# Mutating a helical minibinder against a DUF1285 protein

The starting design was a highly charged, 65-residue helical minibinder that had no well-defined position on its target in the prediction. That target was a DUF1285 domain-containing protein from Pseudomonadota, and the sequence used may cover just one domain of it.

Target sequence: MSQAHINPAAIAASIEQAINHPSLPPVSQWQPNHCDDIDIVIKSNGQWFFHGTPINRPQLVRLFSTVLRKEQADYYLVTPVEKLKVIVEDAPFIAVAVEITEENRHQQLVFTTNVGDKVLLGADHPLQVRFVAEQSKPYILVRDQLEALINRNVFYELVAKAVVNEIEGNCHLGLWSHGQFFSLGLAS

Starting design: MKRKRYSSSFQKIFQELEATLEDFDELIKRTKNPKIRRRLRRLYRIALFLMEFREDQEDEEEEDR

The two are predicted to dock like this:
């Protein structure tokens, strides 16, 4: 029994994960006939605003986040009868923590988003570093087309634990997770 | 025992959601601009829809016992 099993934050996160991963609403199955705008902006730091006023209730933000859908470059809150366009400045989620474990001799990286989702880095949830506005920005796919921007502290943690792997003749700095390698960039 | 532990945490989360919806309803009542008030009511109805959806999911999980 390690100290990690007694950590109150880890216990709380485990309980929250079990509670917050019930069956998600089947948003992809809905084809609403009515489309409109709503005055919601999801800022690049993950905070939600309605008509310029912050939504400071995490449970409400989490609830609405379960019906987000991306259609091309636009984002919507979707129900069976309507979809309401929202503005997303960068990504709709933020990865605020990462946990590195080992299962069956394979390293597993599990990210936690600002809305409580747990995301296993792997083939179904790939990590990509994109060059945006002359900055390297790391993203992980959460579900469907919805990404989380990996916050700066979490990204530094990834870099600190990264290893070198050769891909097509180039040395990459990156991490193994769930049997796959994910590059953070070239090892110069 | 595991279900009892999750039930207790689950009740706390439901209490927070209910309090959030009460605050949301109060915000609607305090909003004077009719366009904004109408949009808040649409968001409130979406939140109610999702609350009912989550309650249905939990009832199904308890019946699987």
């Amino acid at each position: 029994m390690s100290q990690a099993h007694i950590n109150p934050a880890a216990i709380a996160a485990s309980i929250e994960q079990a509670i917050n991963h019930p069956s998600l609403p089947p948003v992809s199955q809905w084809q609403p006939n009515h489309c409109d705008d709503i005055d919601i902006v999801i800022k690049s730091n993950g905070q939600w605003f309605f008509h310029g006023t912050p939504i400071n209730r995490p449970q409400l933000v989490r609830l609405f986040s379960t019906v987000l859908r991306k259609e091309q470059a636009d984002y919507y809150l979707v129900t069976p009868v309507e979809k309401l366009k929202v503005i997303v400045e960068d990504a709709p989620f933020i990865a605020v923590a990462v946990e590195i474990t080992e299962e069956n001799r394979h390293q597993q990286l599990v990210f936690t988003t600002n809305v409580g989702d747990k995301v296993l880095l792997g083939a179904d949830h790939p990590l990509q570093v994109r060059f945006v506005a002359e900055q390297s920005k790391p993203y992980i796919l959460v579900r469907d087309q919805l990404e989380a921007l990996i916050n700066r502290n979490v990204f530094y943690e990834l870099v600190a634990k990264a290893v070198v792997n050769e891909i097509e003749g180039n040395c990459h700095l990156g991490l193994w997770s769930h049997g796959q390698f994910f590059s953070l960039g070239l090892a110069s | 025992m595991k279900r009892k532990r999750y039930s207790s945490s689950f009740q706390k989360i439901f209490q927070e959601l209910e309090a959030t919806l009460e605050d949301f309803d109060e915000l609607i009542k305090r909003t004077k601009n009719p366009k904004i008030r109408r949009r808040l009511r649409r968001l409130y109805r979406i939140a109610l829809f999702l609350m009912e959806f989550r309650e249905d999911q939990e009832d199904e999980e308890e019946e699987d016992r």

None of these binders was made or assayed, so all structures and effects on binding are predictions. Each mutant was built from the best design up to that point, called the working design, and compared with it.

## 1. I36K

Binder Ile36, in the second helix, became lysine. With the starting pose uncertain, the isoleucine had no contacts that could be assigned.

The mutant came out ahead in the prediction and became the working design. The binder now had a defined position, with Lys36 lying against target Phe50 and His51. Lysine may suit this spot because its flexible hydrocarbon stem can rest on aromatic rings while its charged tip stays in water.

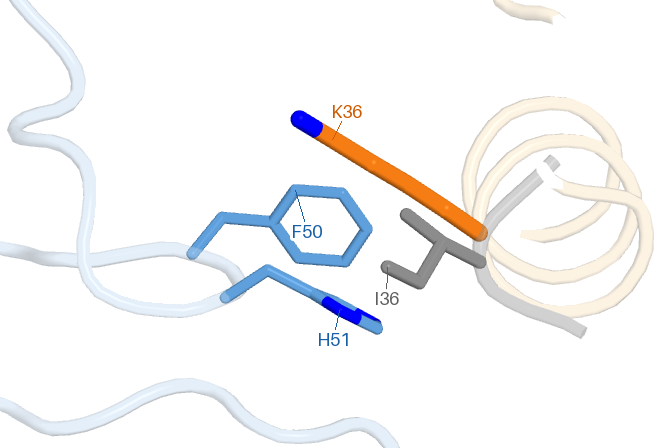
The I36K site, with the old side chain in gray, the new one in orange, and target Phe50 and His51 in blue. These views use one predicted model apiece and draw its polar contacts as dashes; only those that persist from model to model count as bonds in the text.

## 2. K36W

Tryptophan replaced the binder's Lys36, which had been resting on target Phe50 and His51. This mutant fell behind in the prediction, so lysine stayed. The binder could no longer be placed reliably. An aromatic partner for aromatic residues sounds reasonable, but the rigid indole may have been too bulky here.

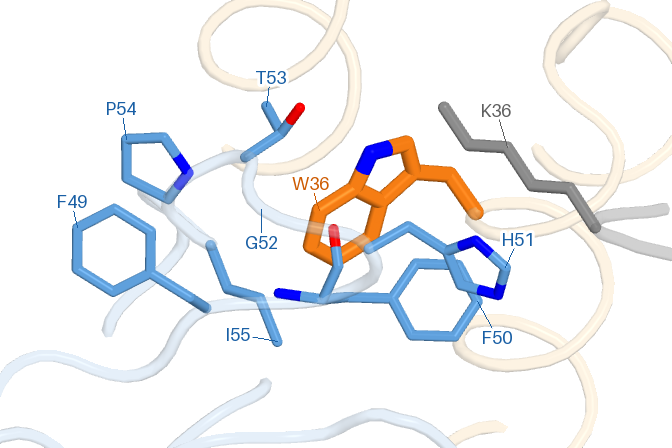
K36W laid onto the earlier design's pose, beside the target stretch from Phe49 to Ile55.

## 3. L17Q

In the binder's first helix, Leu17 touched target Gln59 and was changed to glutamine. The prediction put the mutant behind, and it was dropped. No dependable pose remained to inspect, though a polar amide could have weakened hydrophobic packing, either against the target or between the binder's own helices.

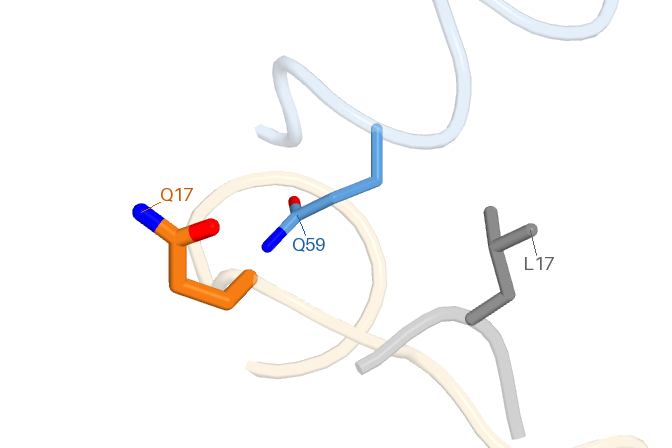
L17Q superimposed on the earlier design's pose, with target Gln59.

## 4. K36T

Binder Lys36, the neighbor of target Phe50 and His51, was swapped for threonine. The result came out behind in the prediction, and lysine was retained. The pose was again uncertain. Threonine is short and, like isoleucine, branched near the backbone. Of the four residues tried here, only lysine gave a defined pose, suggesting that its flexible reach, its charge or both mattered.

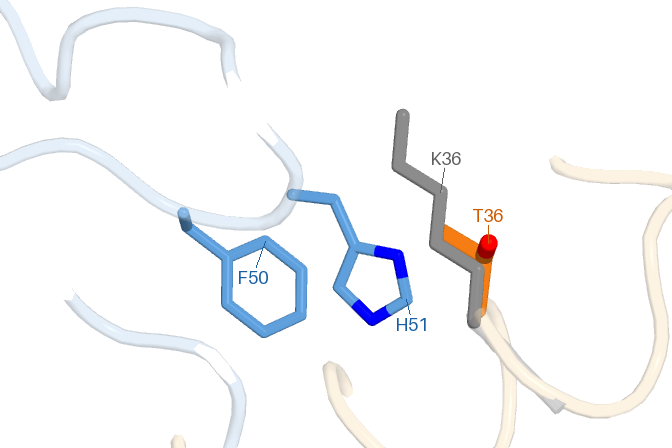
K36T placed on the earlier design's pose, next to target Phe50 and His51.

## 5. R39H

Binder Arg39, in the second helix, became histidine. The arginine had lain against target Ile38, Phe50 and His51 and hydrogen-bonded to His51.

This mutation moved the design ahead in the prediction and was carried forward. His39 preserved those interactions and also touched target Asp39. Elsewhere, binder Ile46 met target Leu77, while binder Thr20 lost its packing against target Arg57. A more compact side chain may have let the second helix settle better while still supplying the hydrogen bond.

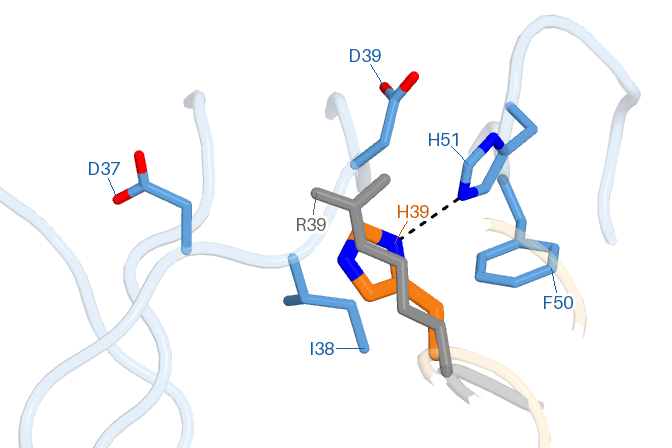
R39H among target Asp37, Ile38, Asp39, Phe50 and His51.

## 6. R54K

Farther along the second helix, binder Arg54 only grazed target Leu63. Changing it to lysine left the prediction about level, and the mutation was not kept. Lys54 made no lasting contact with the target, so the arginine's faint one had probably contributed little.

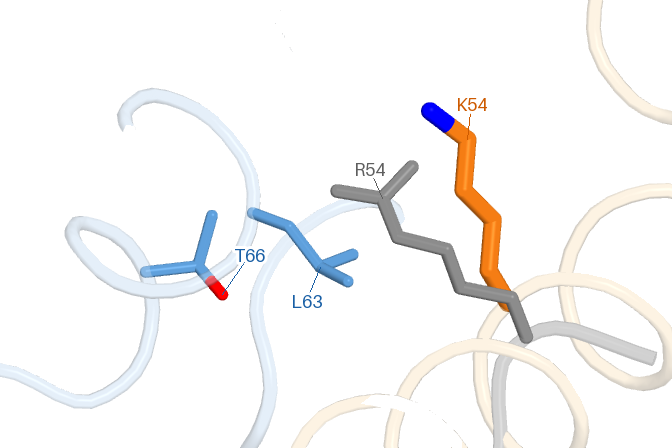
R54K with target Leu63 and Thr66.

## 7. E61A

Near the binder's C-terminus, Glu61 brushed target His21 and Pro22 and was trimmed to alanine. The mutant roughly tied in the prediction, leaving the working design as it was. Ala61 had no persistent target partner, consistent with this position lying at the fringe of the interface.

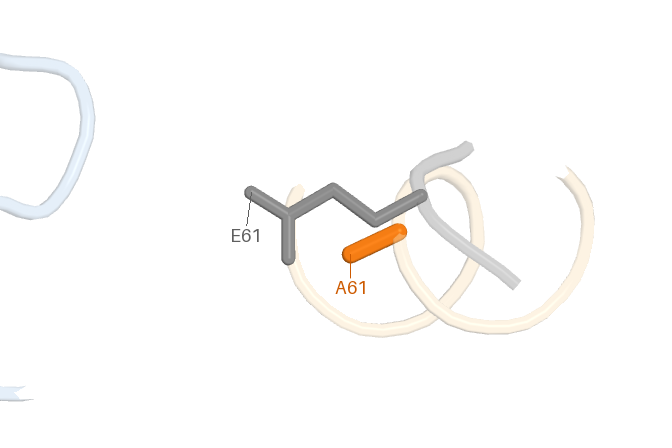
E61A with the old binder laid onto the new pose and no target residue close enough to draw.

## 8. R54Y

Tyrosine took the place of binder Arg54, whose contact with target Leu63 was marginal. The mutant came out far ahead in the prediction and became the working design, now carrying I36K/R39H/R54Y.

Tyr54 sat against target Pro22. The first helix joined in, with binder Ser9 and Phe10 also reaching Pro22 and binder Ile13 meeting target Leu63. Some interactions disappeared: binder Phe24 left target Leu60, binder Leu43 left target Ile40, and binder Arg42 lost a hydrogen bond to target His34.

Aromatic faces pair well with proline rings. That pairing, which neither arginine nor lysine can offer, plausibly helped both helices gather around this target loop.

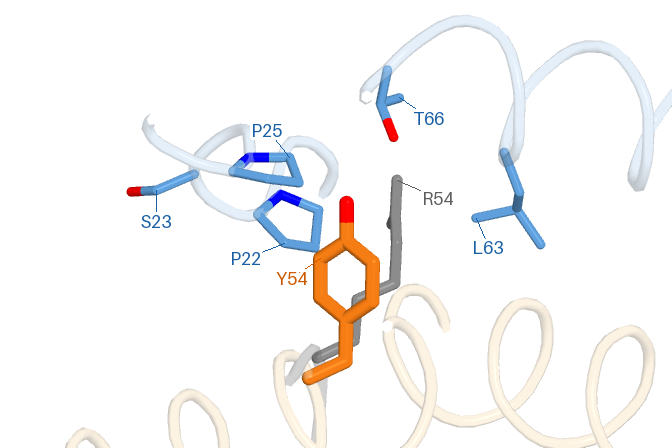
R54Y with target Pro22, Ser23, Pro25, Leu63 and Thr66.

## 9. S9L

Binder Ser9, which touched target Asn20 and Pro22 and hydrogen-bonded to the Asn20 backbone, was mutated to leucine. The prediction hardly moved, and serine stayed. Leu9 touched the same residues without the hydrogen bond, and binder Ala47 gained contact with target Phe64. Added nonpolar contact may have offset the lost bond, or the bond may have been worth little.

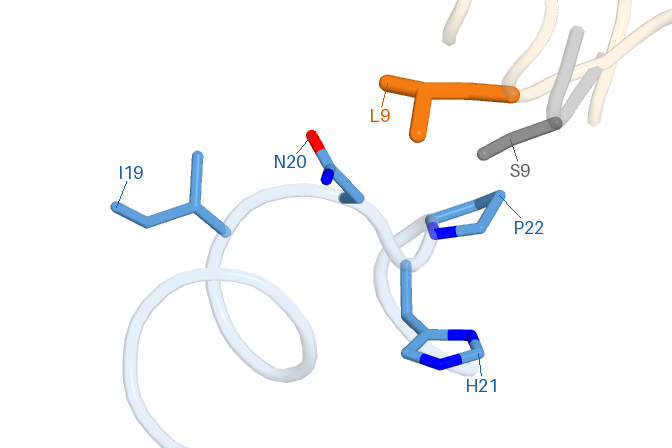
S9L beside target Ile19, Asn20, His21 and Pro22.

## 10. I13R

Arginine was substituted for binder Ile13, a first-helix residue in contact with target Pro22 and Leu63. This mutant landed far behind in the prediction and was discarded.

Arg13 found no stable partner on the target. Binder Ser9 and Phe10 also came away from target Pro22, and the salt bridge from binder Glu16 to target Arg57 broke. New second-helix contacts, from binder Leu43, Ile46 and Leu50 to target Ile40, Thr79 and Val67 respectively, did not compensate. Most likely a long, charged side chain could not occupy the isoleucine's nonpolar site, which unsettled the first helix.

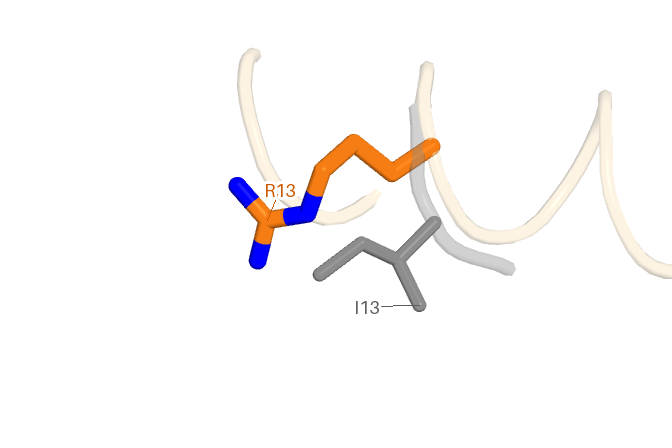
I13R with the old binder overlaid on the new pose and no target residue within drawing range.

## 11. T20F

Binder Thr20 hydrogen-bonded to target Arg57 and touched target Leu60. With phenylalanine in its place, the design finished about even in the prediction, so threonine remained. Phe20 leaned on both target residues, and binder Arg42 gained a salt bridge to target Asp37. The position apparently accepted either a small hydrogen-bonding group or a broader nonpolar surface.

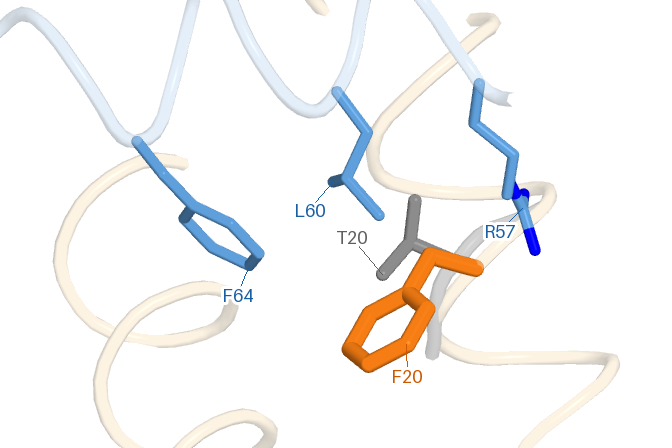
T20F with target Arg57, Leu60 and Phe64.

## 12. D23E

Binder Asp23, salt-bridged to target Arg57, was lengthened to glutamate. Neither version came out clearly ahead in the prediction, and aspartate was kept. Glu23 formed the same bridge, while binder Arg42 picked up one with target Asp37. The flexible target arginine could presumably meet a carboxylate at either length.

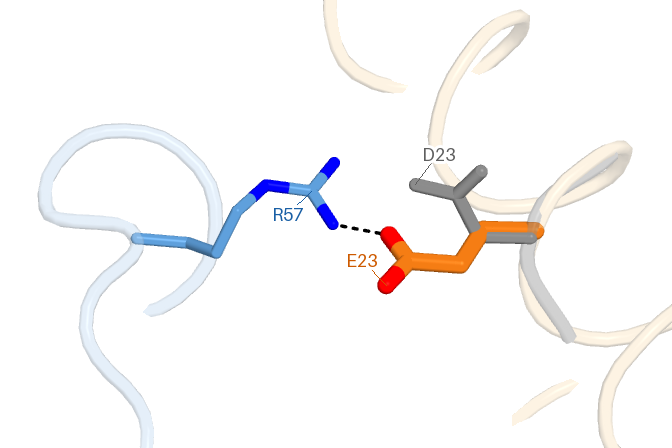
D23E and target Arg57.

## 13. Y44K

Binder Tyr44, a second-helix residue with no consistent target contact, became lysine. The predicted outcome was essentially unchanged, and the mutation was set aside. Lys44 did not engage the target either, although binder Leu43 gained contact with target Ile40. Position 44 probably faced away from the binding surface.

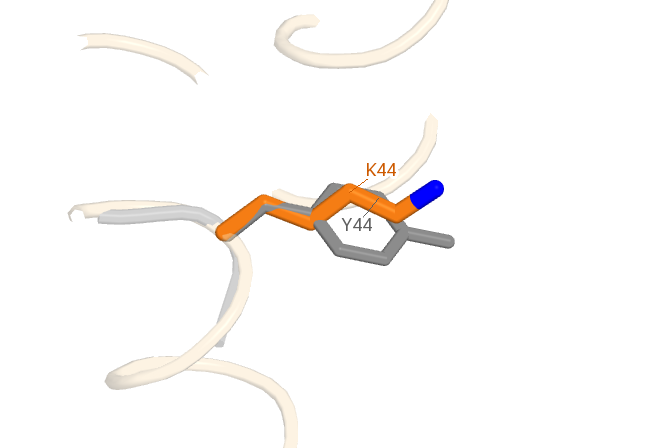
Y44K, with no target residue near enough to be shown.

## 14. R42K

Lysine replaced binder Arg42. On the target, the arginine had touched Asp36 and Leu84, formed a salt bridge with Asp36 and hydrogen-bonded to the Asp37 backbone.

The mutant drew about level in the prediction and was not adopted. Lys42 retained the salt bridge, the backbone bond and the Leu84 contact, suggesting that either long, positive side chain could do the job.

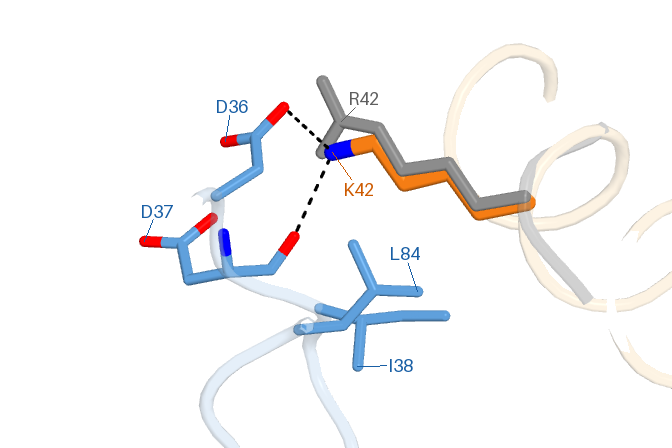
R42K near target Asp36, Asp37, Ile38 and Leu84.

## 15. L17I

Binder Leu17, by now resting on target Leu63, was exchanged for its isomer isoleucine. The two were on a par in the prediction, and leucine stayed.

Ile17 still touched Leu63. Binder Glu16 switched its salt bridge from target Arg57 to Arg62 and left target Leu60 and Leu63, while binder Phe24 and Leu43 reached target Leu60 and Ile40, respectively. Alongside the glutamine result in an earlier background, this suggests that nonpolar character mattered more here than exact shape.

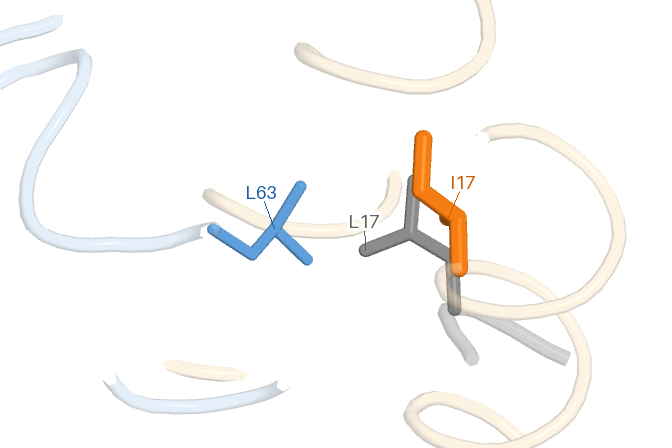
L17I next to target Leu63.

## 16. H39D

Binder His39 was changed to aspartate. The histidine had contacted target Ile38, Asp39, Phe50 and His51, with hydrogen bonds to His51 and the Asp39 backbone.

The prediction showed little difference, so histidine was retained. The new aspartate preserved the hydrogen bonds and still lay against target Ile38, Phe50 and His51. Binder Leu43 gained target Ile40, and binder Ile46 lost target Leu84. Since aspartate matched histidine, which had earlier beaten arginine, compact size and hydrogen bonding seem more relevant here than a ring or a positive charge.

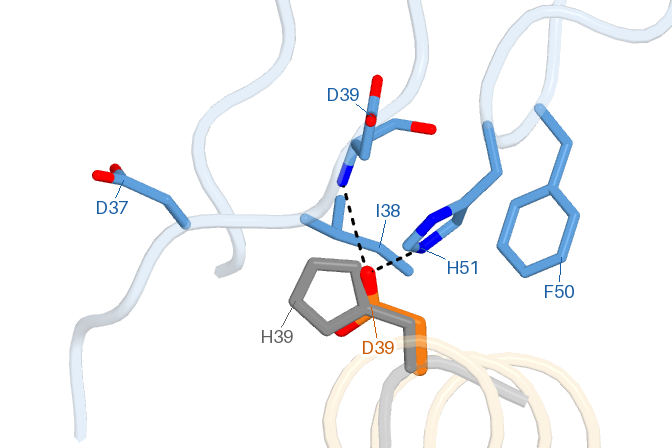
H39D among target Asp37, Ile38, Asp39, Phe50 and His51.

## The final design

The best design overall was I36K/R39H/R54Y. It came out far ahead of the start in the prediction, with a confidently modelled interface.

Final sequence: MKRKRYSSSFQKIFQELEATLEDFDELIKRTKNPKKRRHLRRLYRIALFLMEFYEDQEDEEEEDR

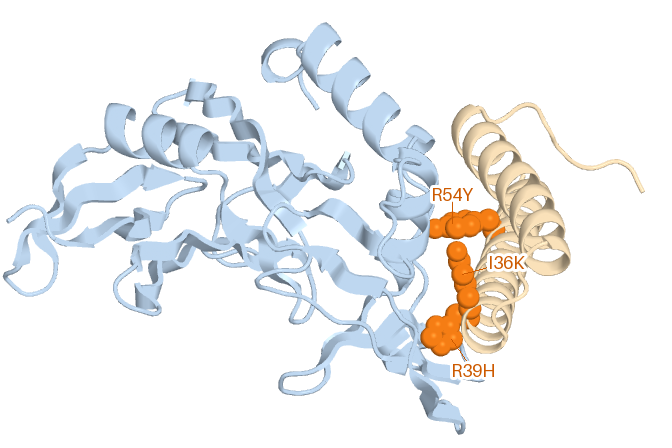
The whole final complex, with the target in pale blue, the binder in pale orange and the I36K/R39H/R54Y side chains as orange spheres.

## What this target wants from a binder

The predictions favor nonpolar coverage of target Pro22 and Leu63. That means an aromatic residue such as tyrosine at binder position 54 and aliphatic residues at 13 and 17, with binder Phe10 alongside. At target Phe50 and His51, they favor lysine at binder position 36 and a compact hydrogen-bonding residue, histidine or aspartate, at 39.

Between those sites, binder Leu40, Leu43, Ile46, Phe49, Leu50 and Phe53 formed a hydrophobic stripe over target residues including Phe50, Phe64, Leu77, Trp30 and Pro25. These binder positions were never mutated, so their importance is inferred from contacts alone.

Complementary charges flanked the stripe in the model. Binder Glu16 and Asp23 paired with target Arg57, while binder Arg42 and Arg45 paired with target Asp36 and Glu82, respectively. Glutamate served about as well at 23, as did lysine at 42, and binder positions 9, 20, 44 and 61 each tolerated the substitution tried.

The predictions argue against glutamine at binder position 17, against isoleucine, threonine or tryptophan at 36, and against arginine at 39. The largest expected costs come from having arginine or lysine instead of tyrosine at 54, and from putting arginine into the nonpolar site filled by Ile13.